The site on this target, a type II toxin-antitoxin system RelE/ParE family toxin from Collinsella, posed a problem of mixed chemistry. Its helices presented leucines among glutamates and an arginine, with a short strand running alongside. A binder had to cover the nonpolar patches while leaving the neighboring charges either paired or exposed to water.

Target sequence: MRFHVQETEAALEDLREALAYLNYSAGGSSASKHVLEAYEKAIGLLETMPDGFPLATDPLISSLGYRWIAVASYIAVYTVDRECGVVYIERIFRKSRNWRALLGA

Starting binder, an 88-residue miniprotein: MEPDPRLRSILEPARRLLRSDEIGRFLAVRAVLRVWGDVDDEVRRELVRYFEEPARRLGEDAEDVLEAAARTDDPRARFAILRRLVGL

Modelled complex:
Amino acid sequence: MRFHVQETEAALEDLREALAYLNYSAGGSSASKHVLEAYEKAIGLLETMPDGFPLATDPLISSLGYRWIAVASYIAVYTVDRECGVVYIERIFRKSRNWRALLGA
Amino acid sequence: MEPDPRLRSILEPARRLLRSDEIGRFLAVRAVLRVWGDVDDEVRRELVRYFEEPARRLGEDAEDVLEAAARTDDPRARFAILRRLVGL
């Protein structure tokens, strides 16, 4: 079964900020290209096996169905709507951030 | 034809991103291409207009490039097509 992957507005803004940071201030266009390529690969994996990646380790966040997939030095936090066949990319965070606290309670 | 709420949730952020920067415009096109067959012709023409000049510099037709990207199932190939238009 192939899922449709859709970014939330928050996820799109997270991604734009990450790519802008890498492209204009940190690693130049090669770093932003690397992250974007990793992101597209992750989307492809989520289209076919959205349950193949871990739930968040925080029990409260996990009970809400939040999962995550590595995207180079970032993570994409997502949820799965199996009824509609949609994966929602909810947020994108750097691995070094306390992203579990940012999802809230 | 009445708008699908899911399409609206994609299109509203995409329109804002089109007006931001090159990265925003790339992300807008990428988001809309996943639903290319489902969006109104007006939206498709708006996206084509944003890329007419970049496509011309490559010796390409903007609509043809976007249609080819929309038909490409492989994300890496689709990304490569779009990157040529936006300089990423």

All structures here were computed, and every change in binding reflects how a structure prediction model rated that variant's interface, with nothing measured. Each step made one mutation in the working design, meaning the best binder up to that point, and was compared with it.

At the start, the binder's first helix lay along the target's Q6, E9 and L12. Its second helix reached the target's L15, R16, L19, A20 and L36, as well as the acidic E7 and E40. Binder F79, in the fifth helix, met the target's L36, E37 and E40.

## Step 1: F26N

Due to F26N, the predicted interaction was undermined. Binder F26, in the second helix, had rested against the target's L36, whereas the asparagine variant could not be placed on the target with confidence. A small polar amide offers a leucine little nonpolar surface and is costly to remove from water, which probably accounted for the loss. The working design kept F26.

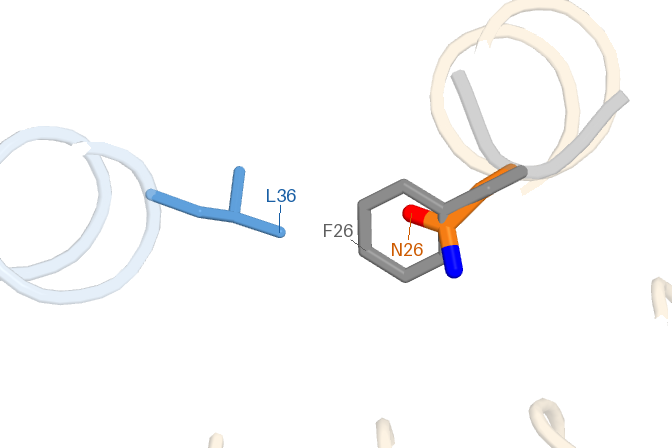
F26N beside the target's L36, with the old side chain in gray, the new one in orange and the target's residues in blue. Dashes in these pictures mark polar contacts in a single prediction; only those that persist from model to model count as bonds in the text.

## Step 2: L17Y

The effect of L17Y was unfavorable for predicted binding. Binder L17, in the first helix, had made a leucine-to-leucine contact with the target's L12, and with tyrosine there the model found no dependable arrangement of the two proteins. The broad, rigid ring may have fitted poorly in a space suited to an aliphatic chain. Leucine was retained.

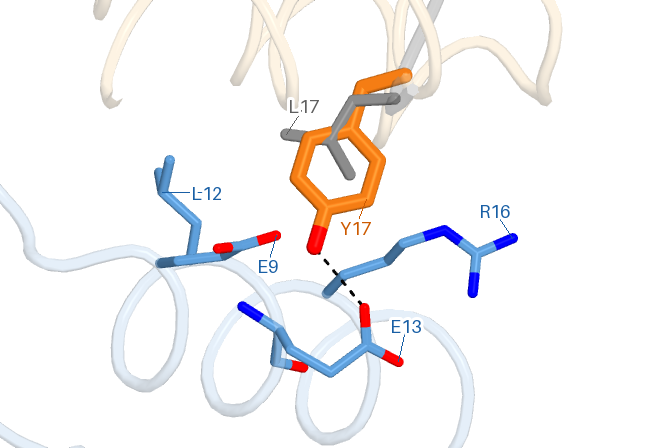
L17Y with the target's E9, L12, E13 and R16.

## Step 3: R6W

Upon R6W, the complex was predicted to form less readily. Binder R6, early in the first helix, had lain against Q6 on the target's strand; the tryptophan variant had no reliable docking position. Arginine is flexible and comfortable in water, so it plausibly suited this polar edge better than a bulky indole did. The mutation was dropped.

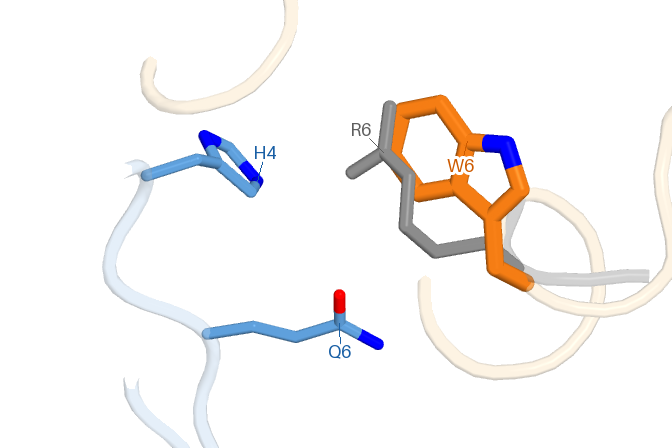
R6W near the target's H4 and Q6.

## Step 4: I23T

Due to I23T, the modelled interaction was severely weakened. Binder I23, in the second helix, had covered the target's R16, L19 and A20, and its replacement left the placement of the binder uncertain. Threonine keeps the branching of isoleucine but is shorter and carries a hydroxyl. The likely cost was poorer coverage of a largely nonpolar patch, so this step pointed to a need for hydrophobic bulk. The working design was unchanged.

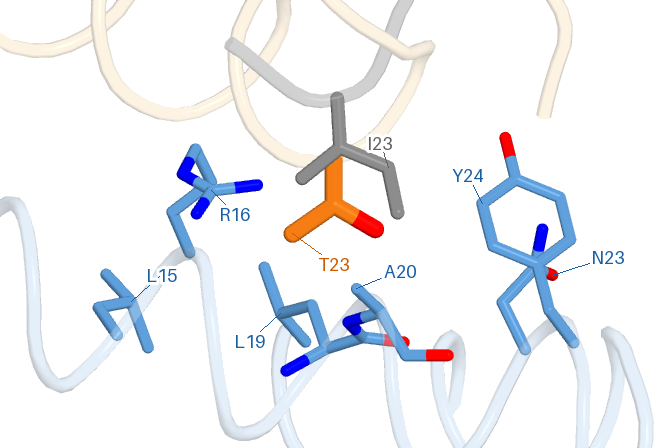
I23T, with the variant laid onto the earlier design's pose, among the target's L15, R16, L19, A20, N23 and Y24.

## Step 5: D21Q

The effect of D21Q was strongly unfavorable for computed binding. Binder D21, in the loop between the first two helices, had formed a salt bridge with the target's R16. With glutamine, no trustworthy complex emerged. An amide can hydrogen-bond to arginine but cannot balance its charge, which suggested that the ion pair mattered, although the added length could also have contributed. Aspartate stayed.

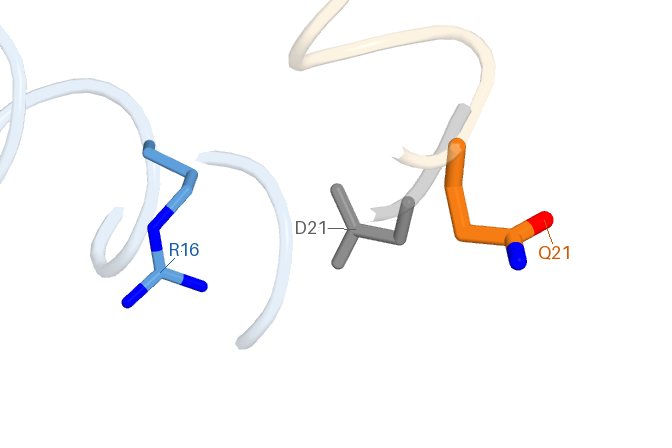
D21Q next to the target's R16.

## Step 6: D38E

Upon D38E, the complex was expected to form more readily. Position 38, in the binder's second helix, had no persistent contact with the target as either aspartate or glutamate. Elsewhere, binder F79 lost its contact with the target's E37. These contacts did not explain the gain. Glutamate generally favors a helix more than aspartate does, so an effect on the binder's own fold was possible, but unproven. D38E entered the working design.

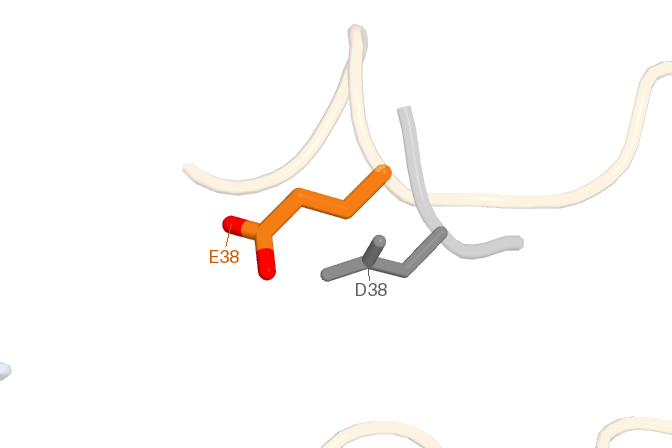
D38E, with no target residue close enough to be drawn.

## Step 7: I10Y

Due to I10Y, the predicted interaction was badly undermined. Binder I10, in the first helix, had sat against the target's Q6, while the tyrosine variant gave no convincing docked structure. A helix lying close to a strand may leave little room for a long aromatic side chain, and crowding was a reasonable guess at the cause. The working design continued with I10.

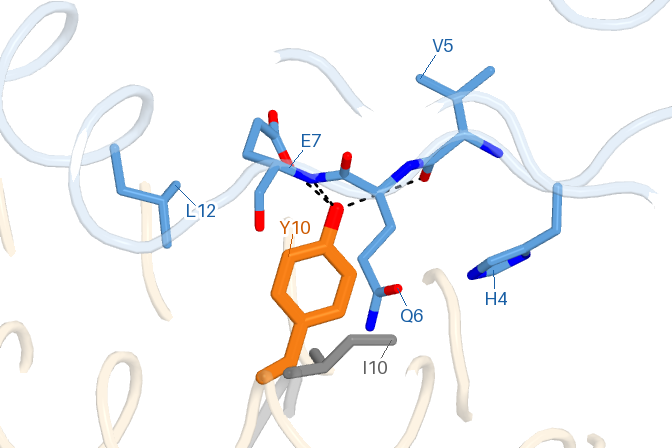
I10Y alongside the target's H4, V5, Q6, E7 and L12.

## Step 8: I23F

The effect of I23F was favorable for predicted binding. Where the binder's isoleucine had touched the target's R16, L19 and A20, phenylalanine kept L19 and A20 and reached N23 in place of R16. Its neighbors also gained contacts: binder D21 now nestled against the target's R16, and binder E22 both leaned on and hydrogen-bonded to the target's Y24.

Read together with I23T, this suggested that the patch rewarded a large nonpolar side chain. Some of the benefit may have come through the neighbors, so a mutation is best read beyond its own contacts. I23F joined D38E in the working design.

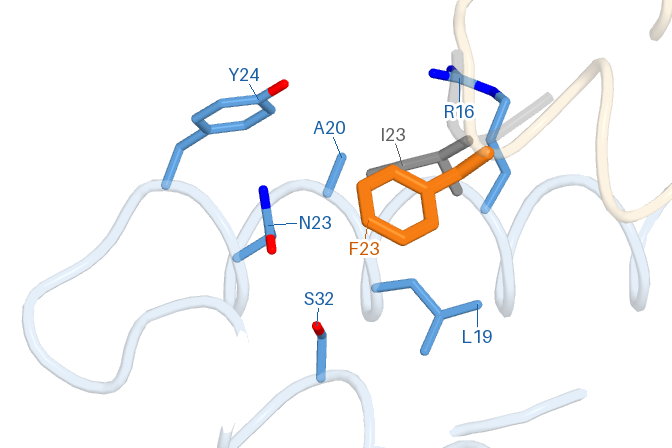
I23F among the target's R16, L19, A20, N23, Y24 and S32.

## Step 9: P13H

Upon P13H, the complex was predicted to form far less readily. Binder P13, in the first helix, had fitted against the target's E9, and the histidine variant could not be docked with any certainty. Proline is compact and restricts the backbone, so a larger, polar ring could have disturbed either the close fit or the local shape of the helix. Proline remained.

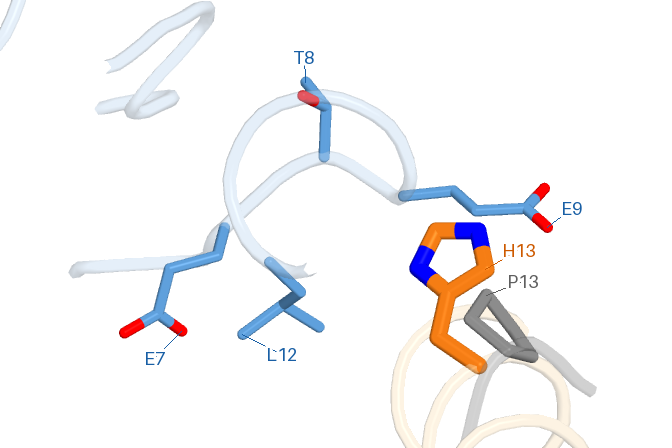
P13H near the target's E7, T8, E9 and L12.

## Step 10: L27I

Due to L27I, the computed interaction was greatly weakened. Binder L27, in the second helix, had lain against the target's L15 and R16. The variant was modelled in a different pose, with I27 against the target's I61, Y66 and W99. Leucine and isoleucine are isomers, but isoleucine branches nearer the backbone, so the original site apparently depended on shape as well as hydrophobicity. The new contacts belonged to a much poorer complex, and L27 was kept.

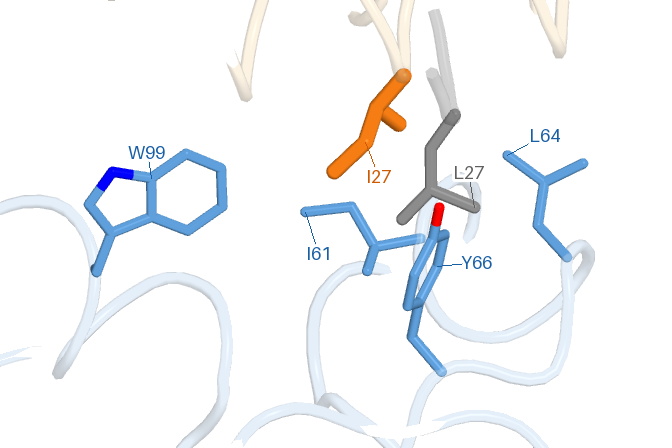
L27I, with the old binder laid onto the new pose, beside the target's I61, L64, Y66 and W99.

## Step 11: S20Y

The effect of S20Y was highly unfavorable for modelled binding. Binder S20, in the loop just before D21, had only grazed the target's R16. With tyrosine the binder adopted another pose, in which Y20 met the target's N98, W99 and L102. The ring may have crowded the loop or favored a competing nonpolar surface. Light contact had evidently been no guarantee of a freely changeable position, and serine stayed.

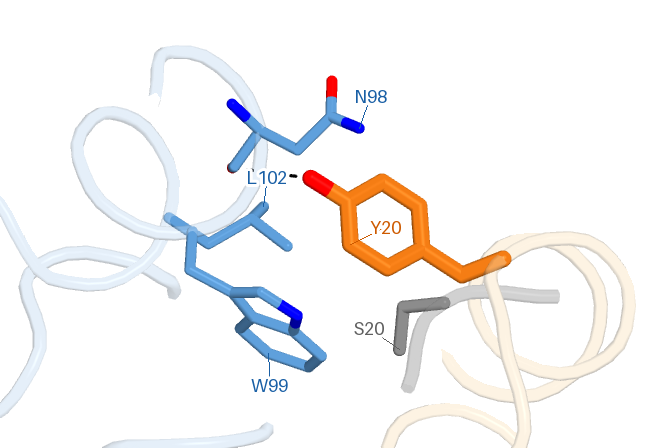
S20Y, with the old binder laid onto the new pose, near the target's N98, W99 and L102.

## Step 12: R30M

Upon R30M, the complex was expected to form much less readily. Binder R30, in the second helix, had made salt bridges to the target's E7 and E40, linking the strand to a helix. Methionine is also long and flexible but has no charge, and in the altered pose it lay among the target's L60, I61, L64 and Y66. The positive charge had probably helped both to hold the binder and to specify where it sat. R30 was retained.

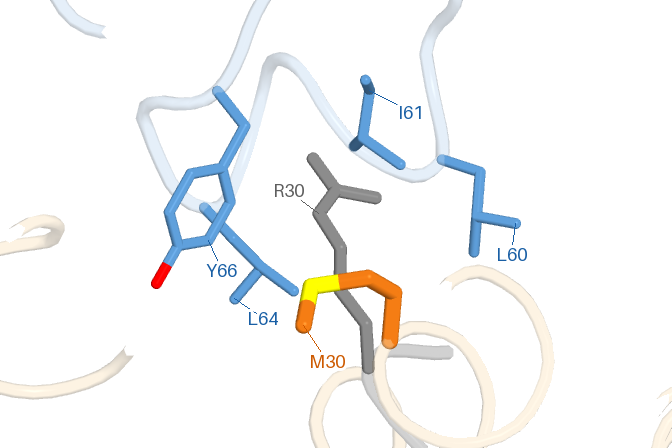
R30M, with the old binder laid onto the new pose, among the target's L60, I61, L64 and Y66.

## Step 13: F26I

Due to F26I, the predicted interaction deteriorated sharply. The binder's phenylalanine had been resting on the target's L36, and with isoleucine the model settled on no credible complex. Since a polar and a nonpolar replacement had now both lost ground, hydrophobicity alone seemed insufficient here. The reach and flat face of the ring were the likelier requirements, and the working design kept it.

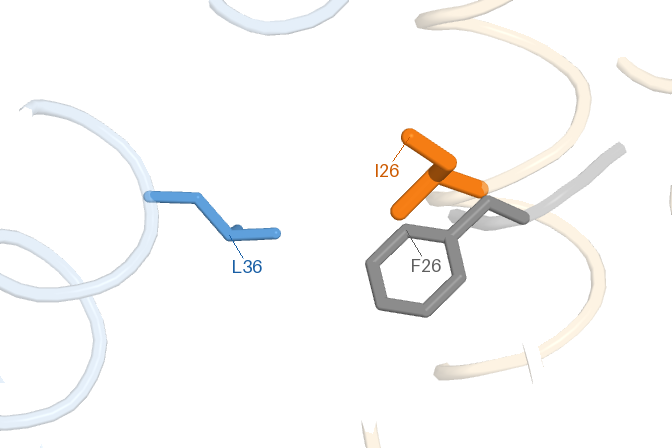
F26I, with the variant laid onto the earlier design's pose, beside the target's L36.

## Step 14: L17M

The effect of L17M was favorable for computed binding. The binder's leucine had contacted the target's L12; methionine preserved that contact and extended to E13 and R16. The gain came even though binder R34 lost its salt bridge with the target's E7.

A slender, unbranched chain can presumably follow the nonpolar stems of charged residues in a way that the rigid tyrosine of step 2 could not, although that comparison was made in an earlier background. L17M was carried forward with D38E+I23F.

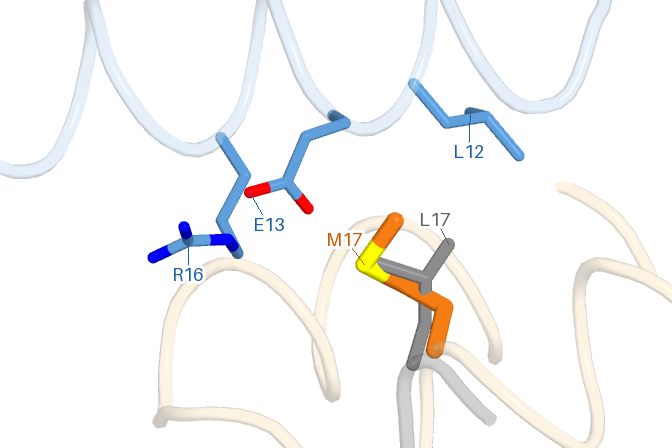
L17M with the target's L12, E13 and R16.

## Step 15: P13H

Upon P13H, now made with M17 present, the complex was predicted to form far less readily. This time the contacts could be read: binder H13 touched the target's E9, as proline had, and also L12. However, binder M17 lost the target's E13, binder E22 no longer lay against the target's Y24, and binder R34 lost its hydrogen bond to the backbone of the target's V5. The larger ring seemed to gain a local contact by loosening the fit elsewhere, consistent with step 9. P13 stayed.

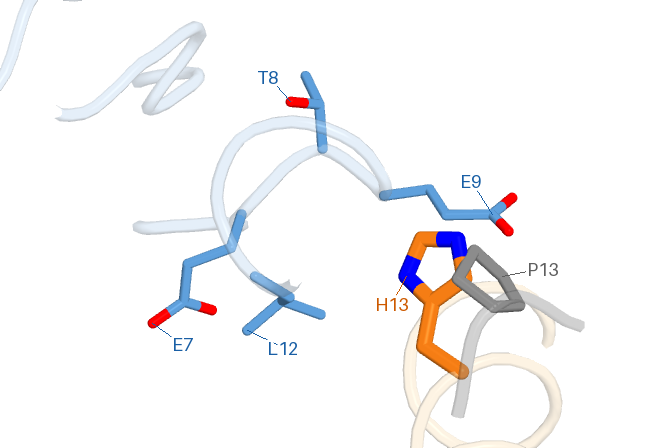
P13H in the M17 background, with the target's E7, T8, E9 and L12.

## Step 16: F79L

Due to F79L, the modelled interaction was heavily undermined. Position 79, in the binder's fifth helix, touched the target's L36 both before and after, but the pose shifted and binder E22 no longer rested against the target's Y24. The smaller leucine may have failed to prop the binder at the same angle, with consequences at a distant part of the interface. The mutation was not kept.

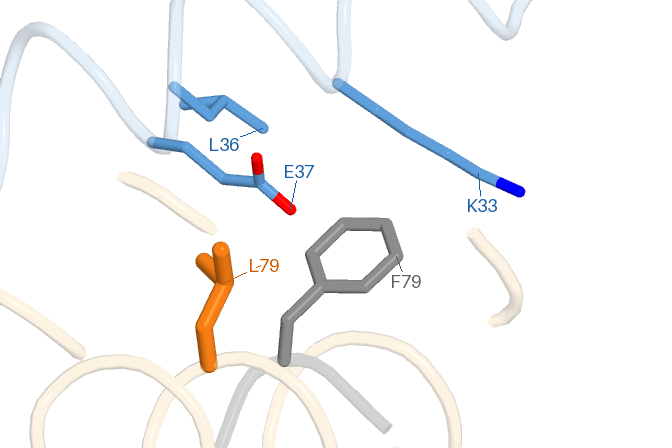
F79L near the target's K33, L36 and E37.

## The resulting design

The best design overall carried L17M+I23F+D38E. It was predicted to bind far better than the starting binder, and its interface was modelled with confidence.

Final sequence: MEPDPRLRSILEPARRMLRSDEFGRFLAVRAVLRVWGEVDDEVRRELVRYFEEPARRLGEDAEDVLEAAARTDDPRARFAILRRLVGL

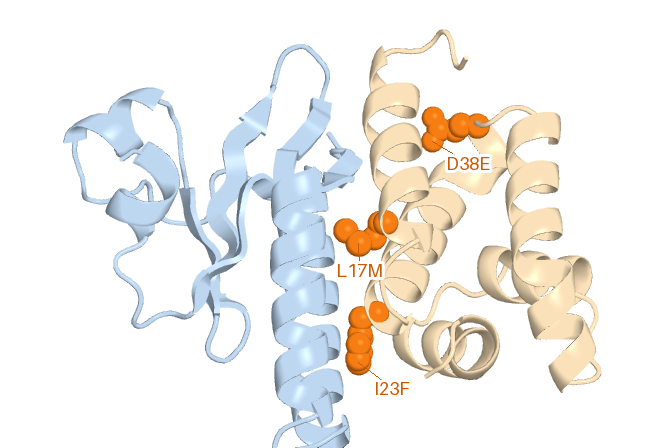
The whole final complex, with the target in pale blue, the binder in pale orange and the side chains that differ from the start as orange spheres.

## What the predictions favored

The predictions favored a nonpolar center with closely matched shapes. In the binder, that meant an aromatic F23 over the target's L19, A20 and N23, leucine at 27 against L15 and R16, and flexible M17 across L12, E13 and R16. The target's L36 was best served by phenylalanines at both binder positions 26 and 79.

Around this center, they favored complementary charges: an acid at binder position 21 for the target's R16, and arginine at 30 for the target's E7 and E40. The final model also paired binder R16 with target E9 and binder R76 with target E37, and hydrogen-bonded binder S9, E22 and R34 to the target's Q6, Y24 and V5 backbone, respectively, though none of those binder positions was varied. Glutamate was preferred at binder position 38, for reasons the contacts left open.

The changes to avoid, by these predictions, were bulky rings at binder positions 6, 10, 13, 17 and 20, loss of charge at 21 or 30, smaller side chains at 23, 26 or 79, and branching close to the backbone at 27.